# Minibinder design against a DUF2249 domain-containing protein

The binding site on this DUF2249 domain-containing protein posed a problem of mixed chemistry. Its mostly helical surface placed acidic, basic and uncharged polar side chains beside a proline and a valine. A binder had to cover these small nonpolar patches while leaving the surrounding polar groups either partnered or in water.

Target sequence: MSNFAATVDVRIYEPKDKRTTILKTFENINIGETMELVNDHDPRPLYDHFNVRFPNKFEWNYLEQGPELWRIGITKK

Starting 79-residue minibinder: MLIVKFKNLDEYSNTISGLLDRVMALKSHKSKIRLLKTIREILKDAKADKKFYKEYPENVDEDLELINELIKENEEALQ

Predicted structure:
Amino acid sequence: MSNFAATVDVRIYEPKDKRTTILKTFENINIGETMELVNDHDPRPLYDHFNVRFPNKFEWNYLEQGPELWRIGITKK
Amino acid sequence: MLIVKFKNLDEYSNTISGLLDRVMALKSHKSKIRLLKTIREILKDAKADKKFYKEYPENVDEDLELINELIKENEEALQ
Repeated sequence: MSNFAATVDVRIYEPKDKRTTILKTFENINIGETMELVNDHDPRPLYDHFNVRFPNKFEWNYLEQGPELWRIGITKK
Repeated sequence: MLIVKFKNLDEYSNTISGLLDRVMALKSHKSKIRLLKTIREILKDAKADKKFYKEYPENVDEDLELINELIKENEEALQ
């Protein structure tokens, strides 16, 4: 059973809004909560962004690893 | 000029992530800018590698965007 505080499906956002929406969503969830990210490719650049912006403040867990559907759980610490 | 070629996405991603960890460990904006500019050259090499870039254009383009943002931020902090 997955209980996500938020789900951001970036397949439906315009490119210019993707990262802002993801980062704002993460900032708005509570410590201990998990947001779901849904994408059509491995979002390793986003992981790099989180590591730079929120060092030691998140956990990154692949929930589904493609090839067409990528789902990541990002838990706030 | 050294041309960096990556065998696969894992090698690329681990290299970029590892270099960014080193940037975050540096104490001065000047040192961060120097390393960030090195990373940017590596990313430009990856973009120029047509075989690799055709396969992973979003990875390279999104990392370039992040690197350019970090360079700008550190340069502004020096002023």

All structures and mutation effects described here were computed predictions, not measurements. The binder met the target through its helices 1 and 4. Each variant was made from, and compared with, the best design so far, called the reference.

## Helix 4 near target H41 and P45

The first variant, N59Q, lengthened a binder asparagine that rested against target P45. What it produced was essentially unaltered predicted binding, so the starting design remained the reference. The glutamine kept that contact and hydrogen-bonded to the backbone of target D42. Elsewhere, binder E62 gained a salt bridge to target K18, while binder N14 lost its hydrogen bond to target R44. These changes may have offset one another.

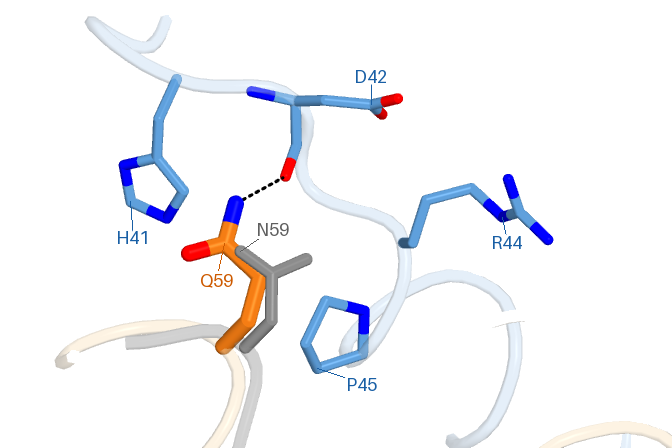
N59Q beside target H41, D42, R44 and P45, with the old side chain gray, the new one orange and target residues blue. Dashes in these pictures mark polar contacts in a single prediction; the description keeps to bonds found in a majority of the models.

D63W replaced a binder aspartate that touched target P45 and lay close to the like charge of target D48. The predicted change in binding was a large increase, and this variant became the reference. The tryptophan lay against target R44 and P45 and hydrogen-bonded to D48, and new contacts elsewhere included a salt bridge from binder D10 to target R44. Relief of charge repulsion, added packing or both could have accounted for the gain.

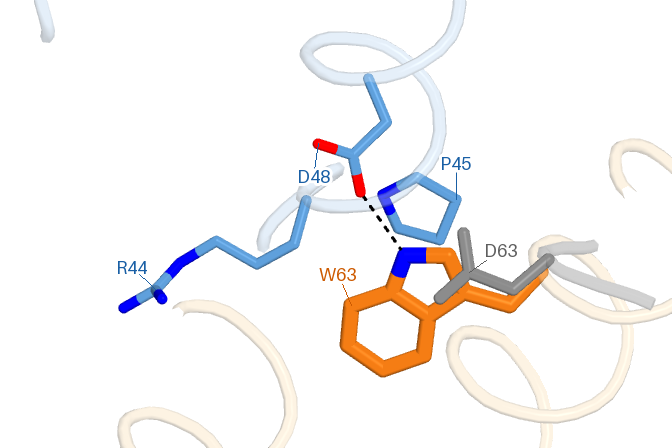
D63W with target R44, P45 and D48.

E58R reversed the charge of a binder residue that leaned on target H41. When it was introduced into the reference, predicted binding declined. The arginine still touched H41 and formed a salt bridge with target D40, so the contacts did not explain the decline.

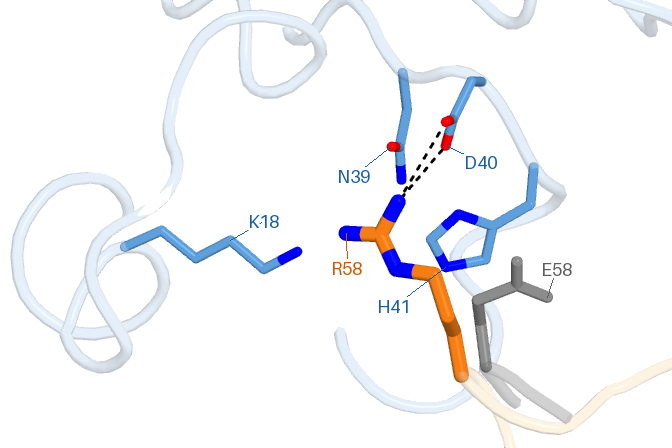
E58R with target K18, N39, D40 and H41.

## Along the target helix from D48 to R53

L20N put a polar amide on binder helix 1, where the leucine had packed against target D48. The result was far weaker predicted binding. The variant could not be placed reliably on the target, leaving no new contacts to interpret. Loss of the leucine's nonpolar surface was a plausible cause.

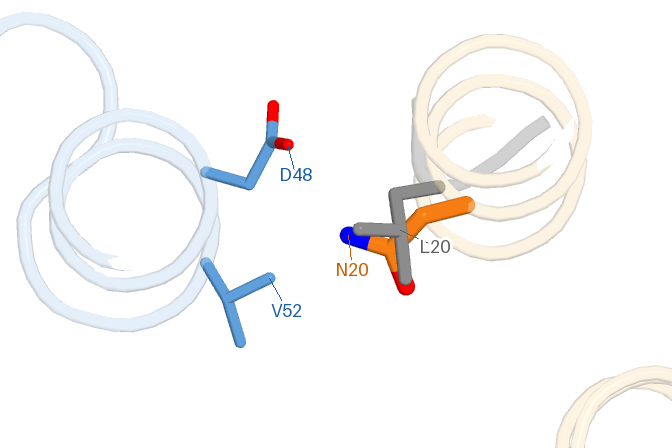
L20N overlaid on the reference pose, with target D48 and V52.

E69R/E73P changed two glutamates on binder helix 4: E69 had formed salt bridges with target R19 and R53, and E73 with R53. The computed effect on binding was a large decrease. The binder adopted a different pose, in which its R69 paired with target D48 and its P73 made no consistent contact. Either a positive charge facing arginines or a proline in a helix could have been responsible.

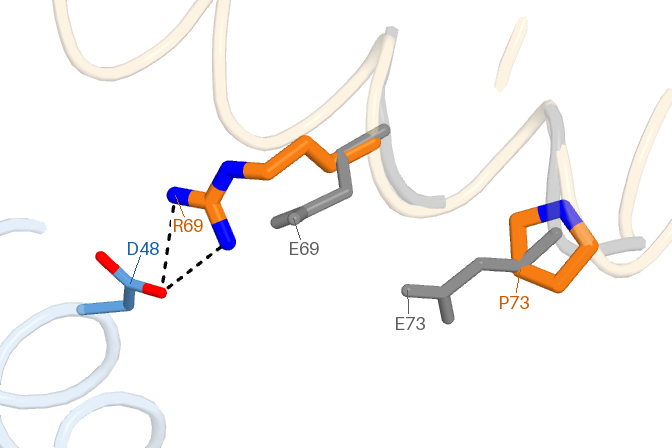
E69R/E73P with target D48, the reference binder superimposed on the variant's pose.

L20E placed an acid at the binder position whose leucine touched target D48. With this mutation in the reference, modelled binding fell sharply. The pose shifted, and the glutamate hydrogen-bonded to target H49 and touched V52. Binder S17 and D21 lost their hydrogen bonds to target D48 and N51, respectively. Repulsion from D48 may have compounded the loss of leucine packing.

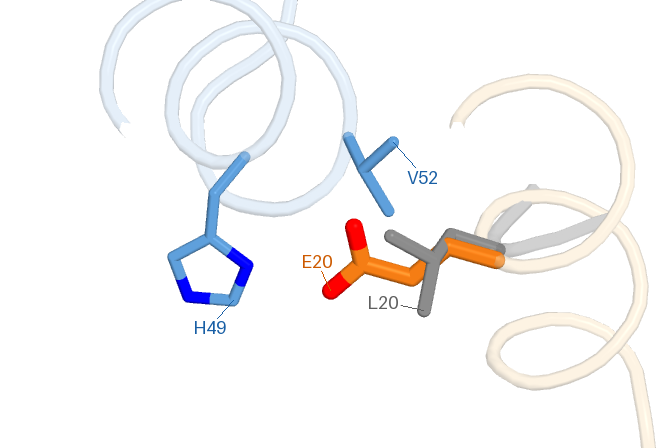
L20E with target H49 and V52, the reference binder superimposed on the variant's pose.

## Both binder helices around target R44 to H49

S13N altered a serine on binder helix 1 that both touched and hydrogen-bonded to target R44. It produced weaker predicted binding. The asparagine stayed against R44 without the hydrogen bond, and the salt bridge from binder D10 to that arginine disappeared. Although binder N14 gained a hydrogen bond there, the larger side chain probably disturbed the arrangement around R44.

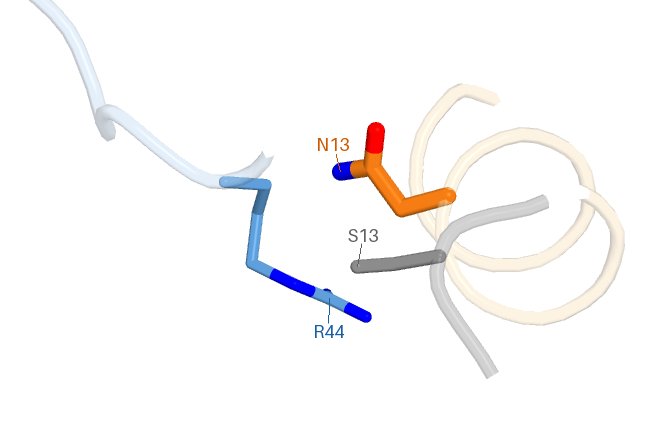
S13N with target R44.

E62Q/L66H changed neighboring turns of binder helix 4. E62 had formed a salt bridge with target K18, hydrogen-bonded to H41 and touched P45, while L66 had rested on target D48 and H49. The predicted change in binding was a large decrease. No dependable pose emerged, and the cost of removing a charge could not be separated from that of making a nonpolar position polar.

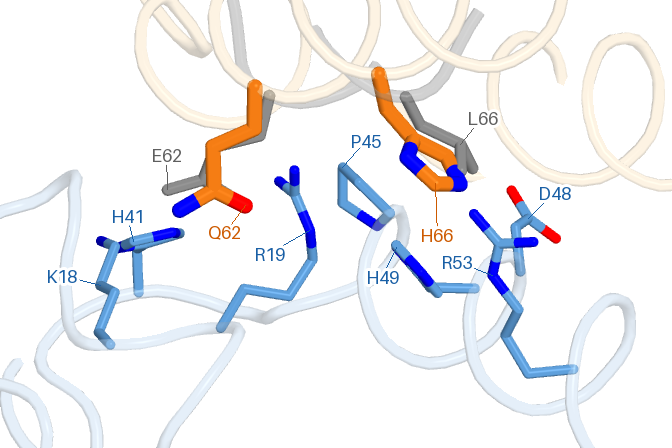
E62Q/L66H overlaid on the reference pose, with target K18, R19, H41, P45, D48 and H49.

N59Q/W63S combined a longer amide with a swap of the binder's tryptophan for serine. In the reference, N59 contacted target P45 and the D42 backbone, and W63 contacted target R44, P45 and D48. When the pair was introduced, predicted binding held about steady, and the reference was kept. The glutamine preserved the asparagine's contacts, whereas the serine only grazed P45. This suggested that D63W had helped largely by removing a negative charge near target D48. However, the glutamine, or new hydrogen bonds from binder N14 and S17 to target R44, might have compensated for the missing ring.

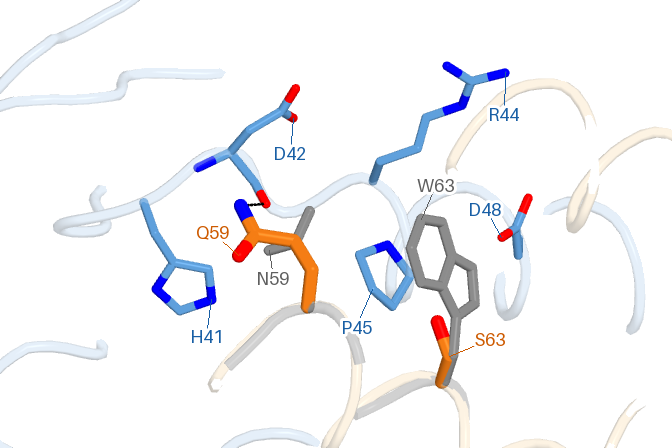
N59Q/W63S with target H41, D42, R44, P45 and D48.

S13E/L66K added charges at binder S13, which had hydrogen-bonded to target R44, and binder L66, which had touched target D48 and H49. What the pair produced was much weaker predicted binding. Its placement on the target was uncertain. Each new charge had an opposite charge nearby, but pairing may not have repaid the cost of crowding or of stripping water from these groups.

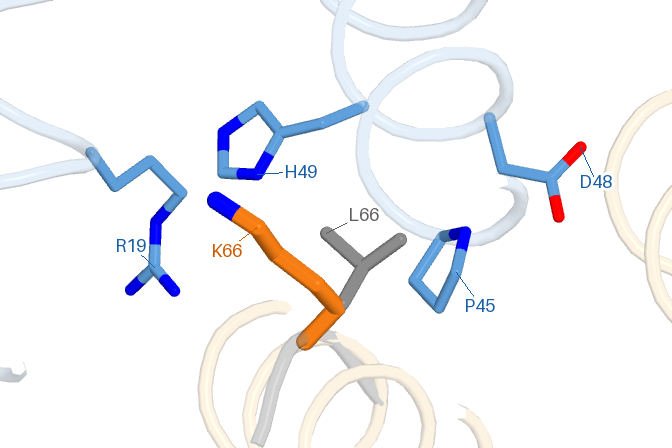
L66K from S13E/L66K, overlaid on the reference pose, with target R19, P45, D48 and H49.

S17N enlarged a serine on binder helix 1 that hydrogen-bonded to target D48. The computed change in binding was negligible, and the mutation was not carried forward. The asparagine also bonded to D48, suggesting that either small polar side chain could fill this role.

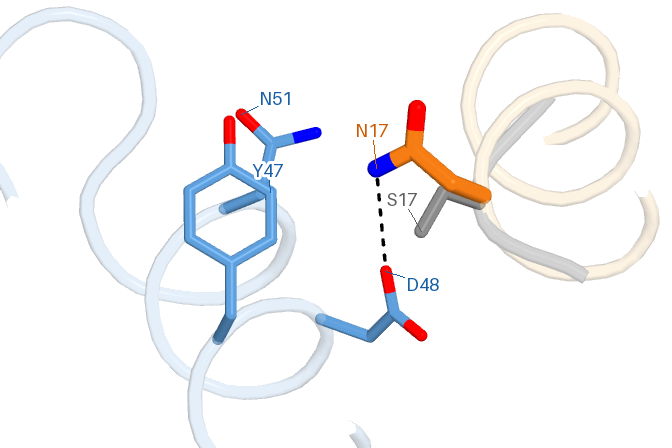
S17N with target Y47, D48 and N51.

L9W/L66V exchanged two binder leucines, L9 against target R44 and L66 against target D48 and H49. When these mutations entered the reference, predicted binding dropped steeply. The tryptophan found no lasting contact, and the valine touched target R19 and H49 but no longer D48. Salt bridges from binder D10 to target R44 and from binder E69 to target R53 were also lost. Nonpolar character alone seemed insufficient, and side-chain shape or valine's weaker preference for helices may have mattered.

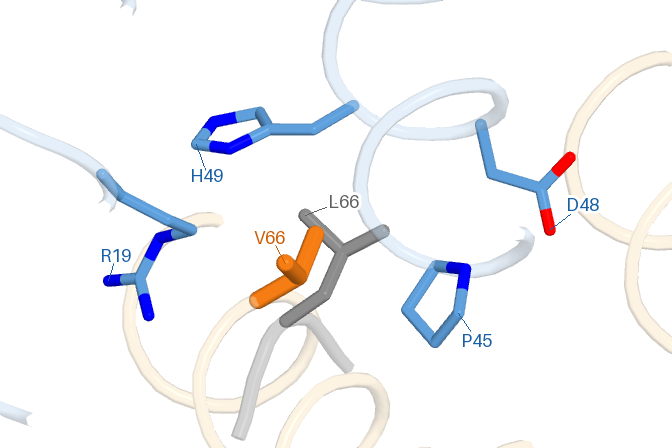
L66V from L9W/L66V, with target R19, P45, D48 and H49.

## Across the site from target H41 to V52

N59L/L70W replaced the binder asparagine that contacted target P45 and the D42 backbone, along with the binder leucine that touched target V52. It yielded far weaker modelled binding. Binder L59 lay against target H41 and P45 without the backbone hydrogen bond, and W70 met target H49 and V52. Binder L66 lost contact with target D48. The missing bond, crowding by the tryptophan or both may have been the cause.

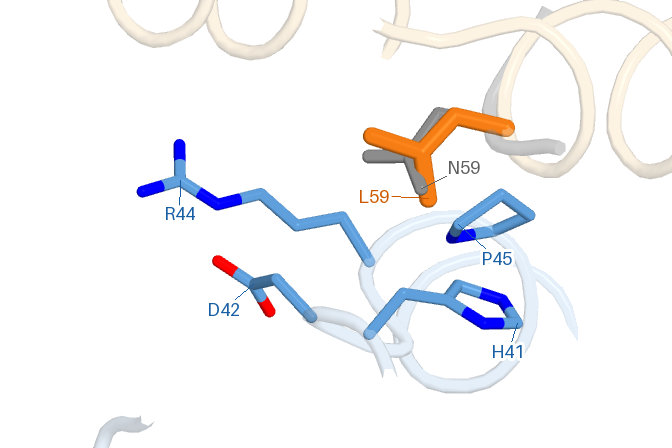
N59L from N59L/L70W, with target H41, D42, R44 and P45.

L20H/L66G changed the binder leucines that flanked target D48, of which L66 also touched target H49. The prediction for binding was a large decrease. No trustworthy bound arrangement was found. Both mutations removed aliphatic surface, and glycine tends to destabilize helices, but their separate effects remained unknown.

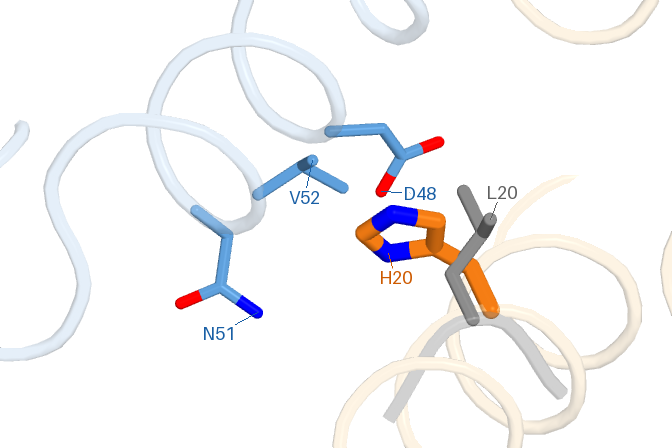
L20H from L20H/L66G, overlaid on the reference pose, with target D48, N51 and V52.

S13W/D21N altered residues on binder helix 1 that hydrogen-bonded to target R44 and N51, respectively. When the pair was introduced, predicted binding declined. The asparagine kept the bond to N51, while the tryptophan touched R44 without bonding to it. This resembled S13N, although removing the charge of binder D21 could also have contributed.

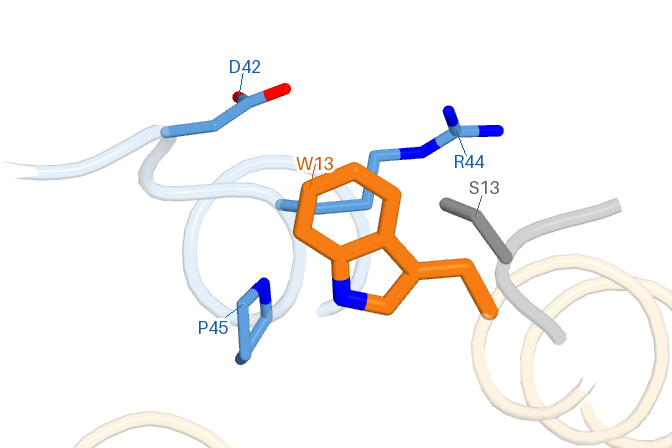
S13W from S13W/D21N, with target D42, R44 and P45.

N59Q/L66F lengthened the binder amide beside target D42 and P45 and put an aromatic ring where leucine had met target D48 and H49. What it produced was tighter predicted binding, and it became the reference. The glutamine retained the earlier contacts and added target H41, while the phenylalanine packed against target H49 and V52. Binder L20 gained contact with V52 as binder L70 lost it, and binder L9 reached target D42. Earlier variants containing N59Q had changed little, which pointed toward the ring's packing, but L66F was never tested alone and the gain belonged to the pair.

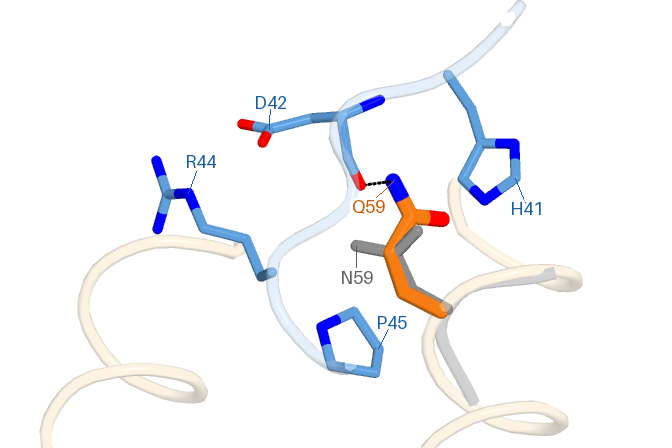
N59Q from N59Q/L66F, with target H41, D42, R44 and P45.

L20R replaced the binder leucine that now lay against target D48 and V52. The computed change in binding was a decrease. The arginine formed a salt bridge with target D48, hydrogen-bonded to its backbone and touched N51 and V52, but binder D21 lost its bond to N51. As with the other polar replacements here, leucine's nonpolar fit was apparently worth more than what the new side chain offered.

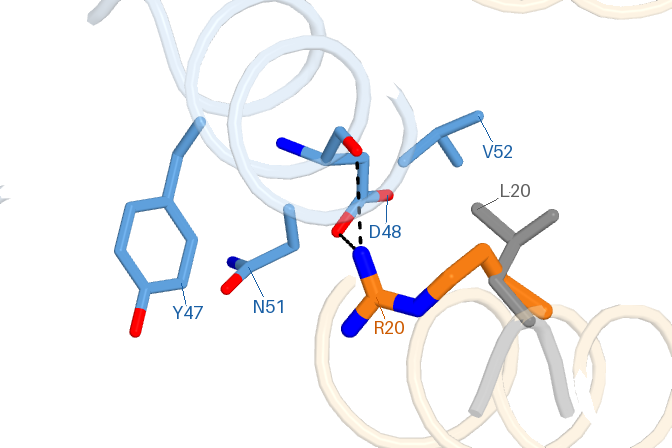
L20R with target Y47, D48, N51 and V52.

## The interface as a whole

The best design overall carried N59Q/D63W/L66F. Its predicted binding was far better than that of the starting design, and its interface was modelled with confidence.

Final sequence: MLIVKFKNLDEYSNTISGLLDRVMALKSHKSKIRLLKTIREILKDAKADKKFYKEYPEQVDEWLEFINELIKENEEALQ

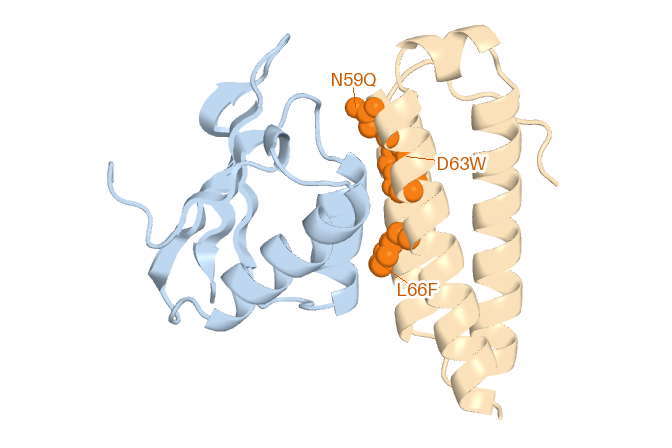
The final complex, with the target pale blue, the binder pale orange and side chains that differ from the start as orange spheres.

The predictions favored nonpolar packing over target D48, H49 and V52, supplied by leucine at binder position 20 and leucine or phenylalanine at 66. The phenylalanine, together with Q59, did best. At binder position 63, avoiding an acid beside target D48 appeared more important than size, since serine alongside Q59 did about as well as tryptophan.

Around this center, the favored designs had an amide at binder position 59 for the target D42 backbone, serine at 13, and serine or asparagine at 17 for target D48. They also kept binder D10, E65, E69 and E73 opposite the target's arginines, and binder E62 beside target H41, although none of these acids was tested alone.

The predictions disfavored polar or charged residues at binder position 20, even one that formed a salt bridge, as well as arginine at 58. Every variant with a larger residue at 13 also lost ground. On the less direct evidence of paired mutations, they argued against small or polar residues at 66, leucine at 59 with tryptophan at 70, and arginine at 69 with proline at 73.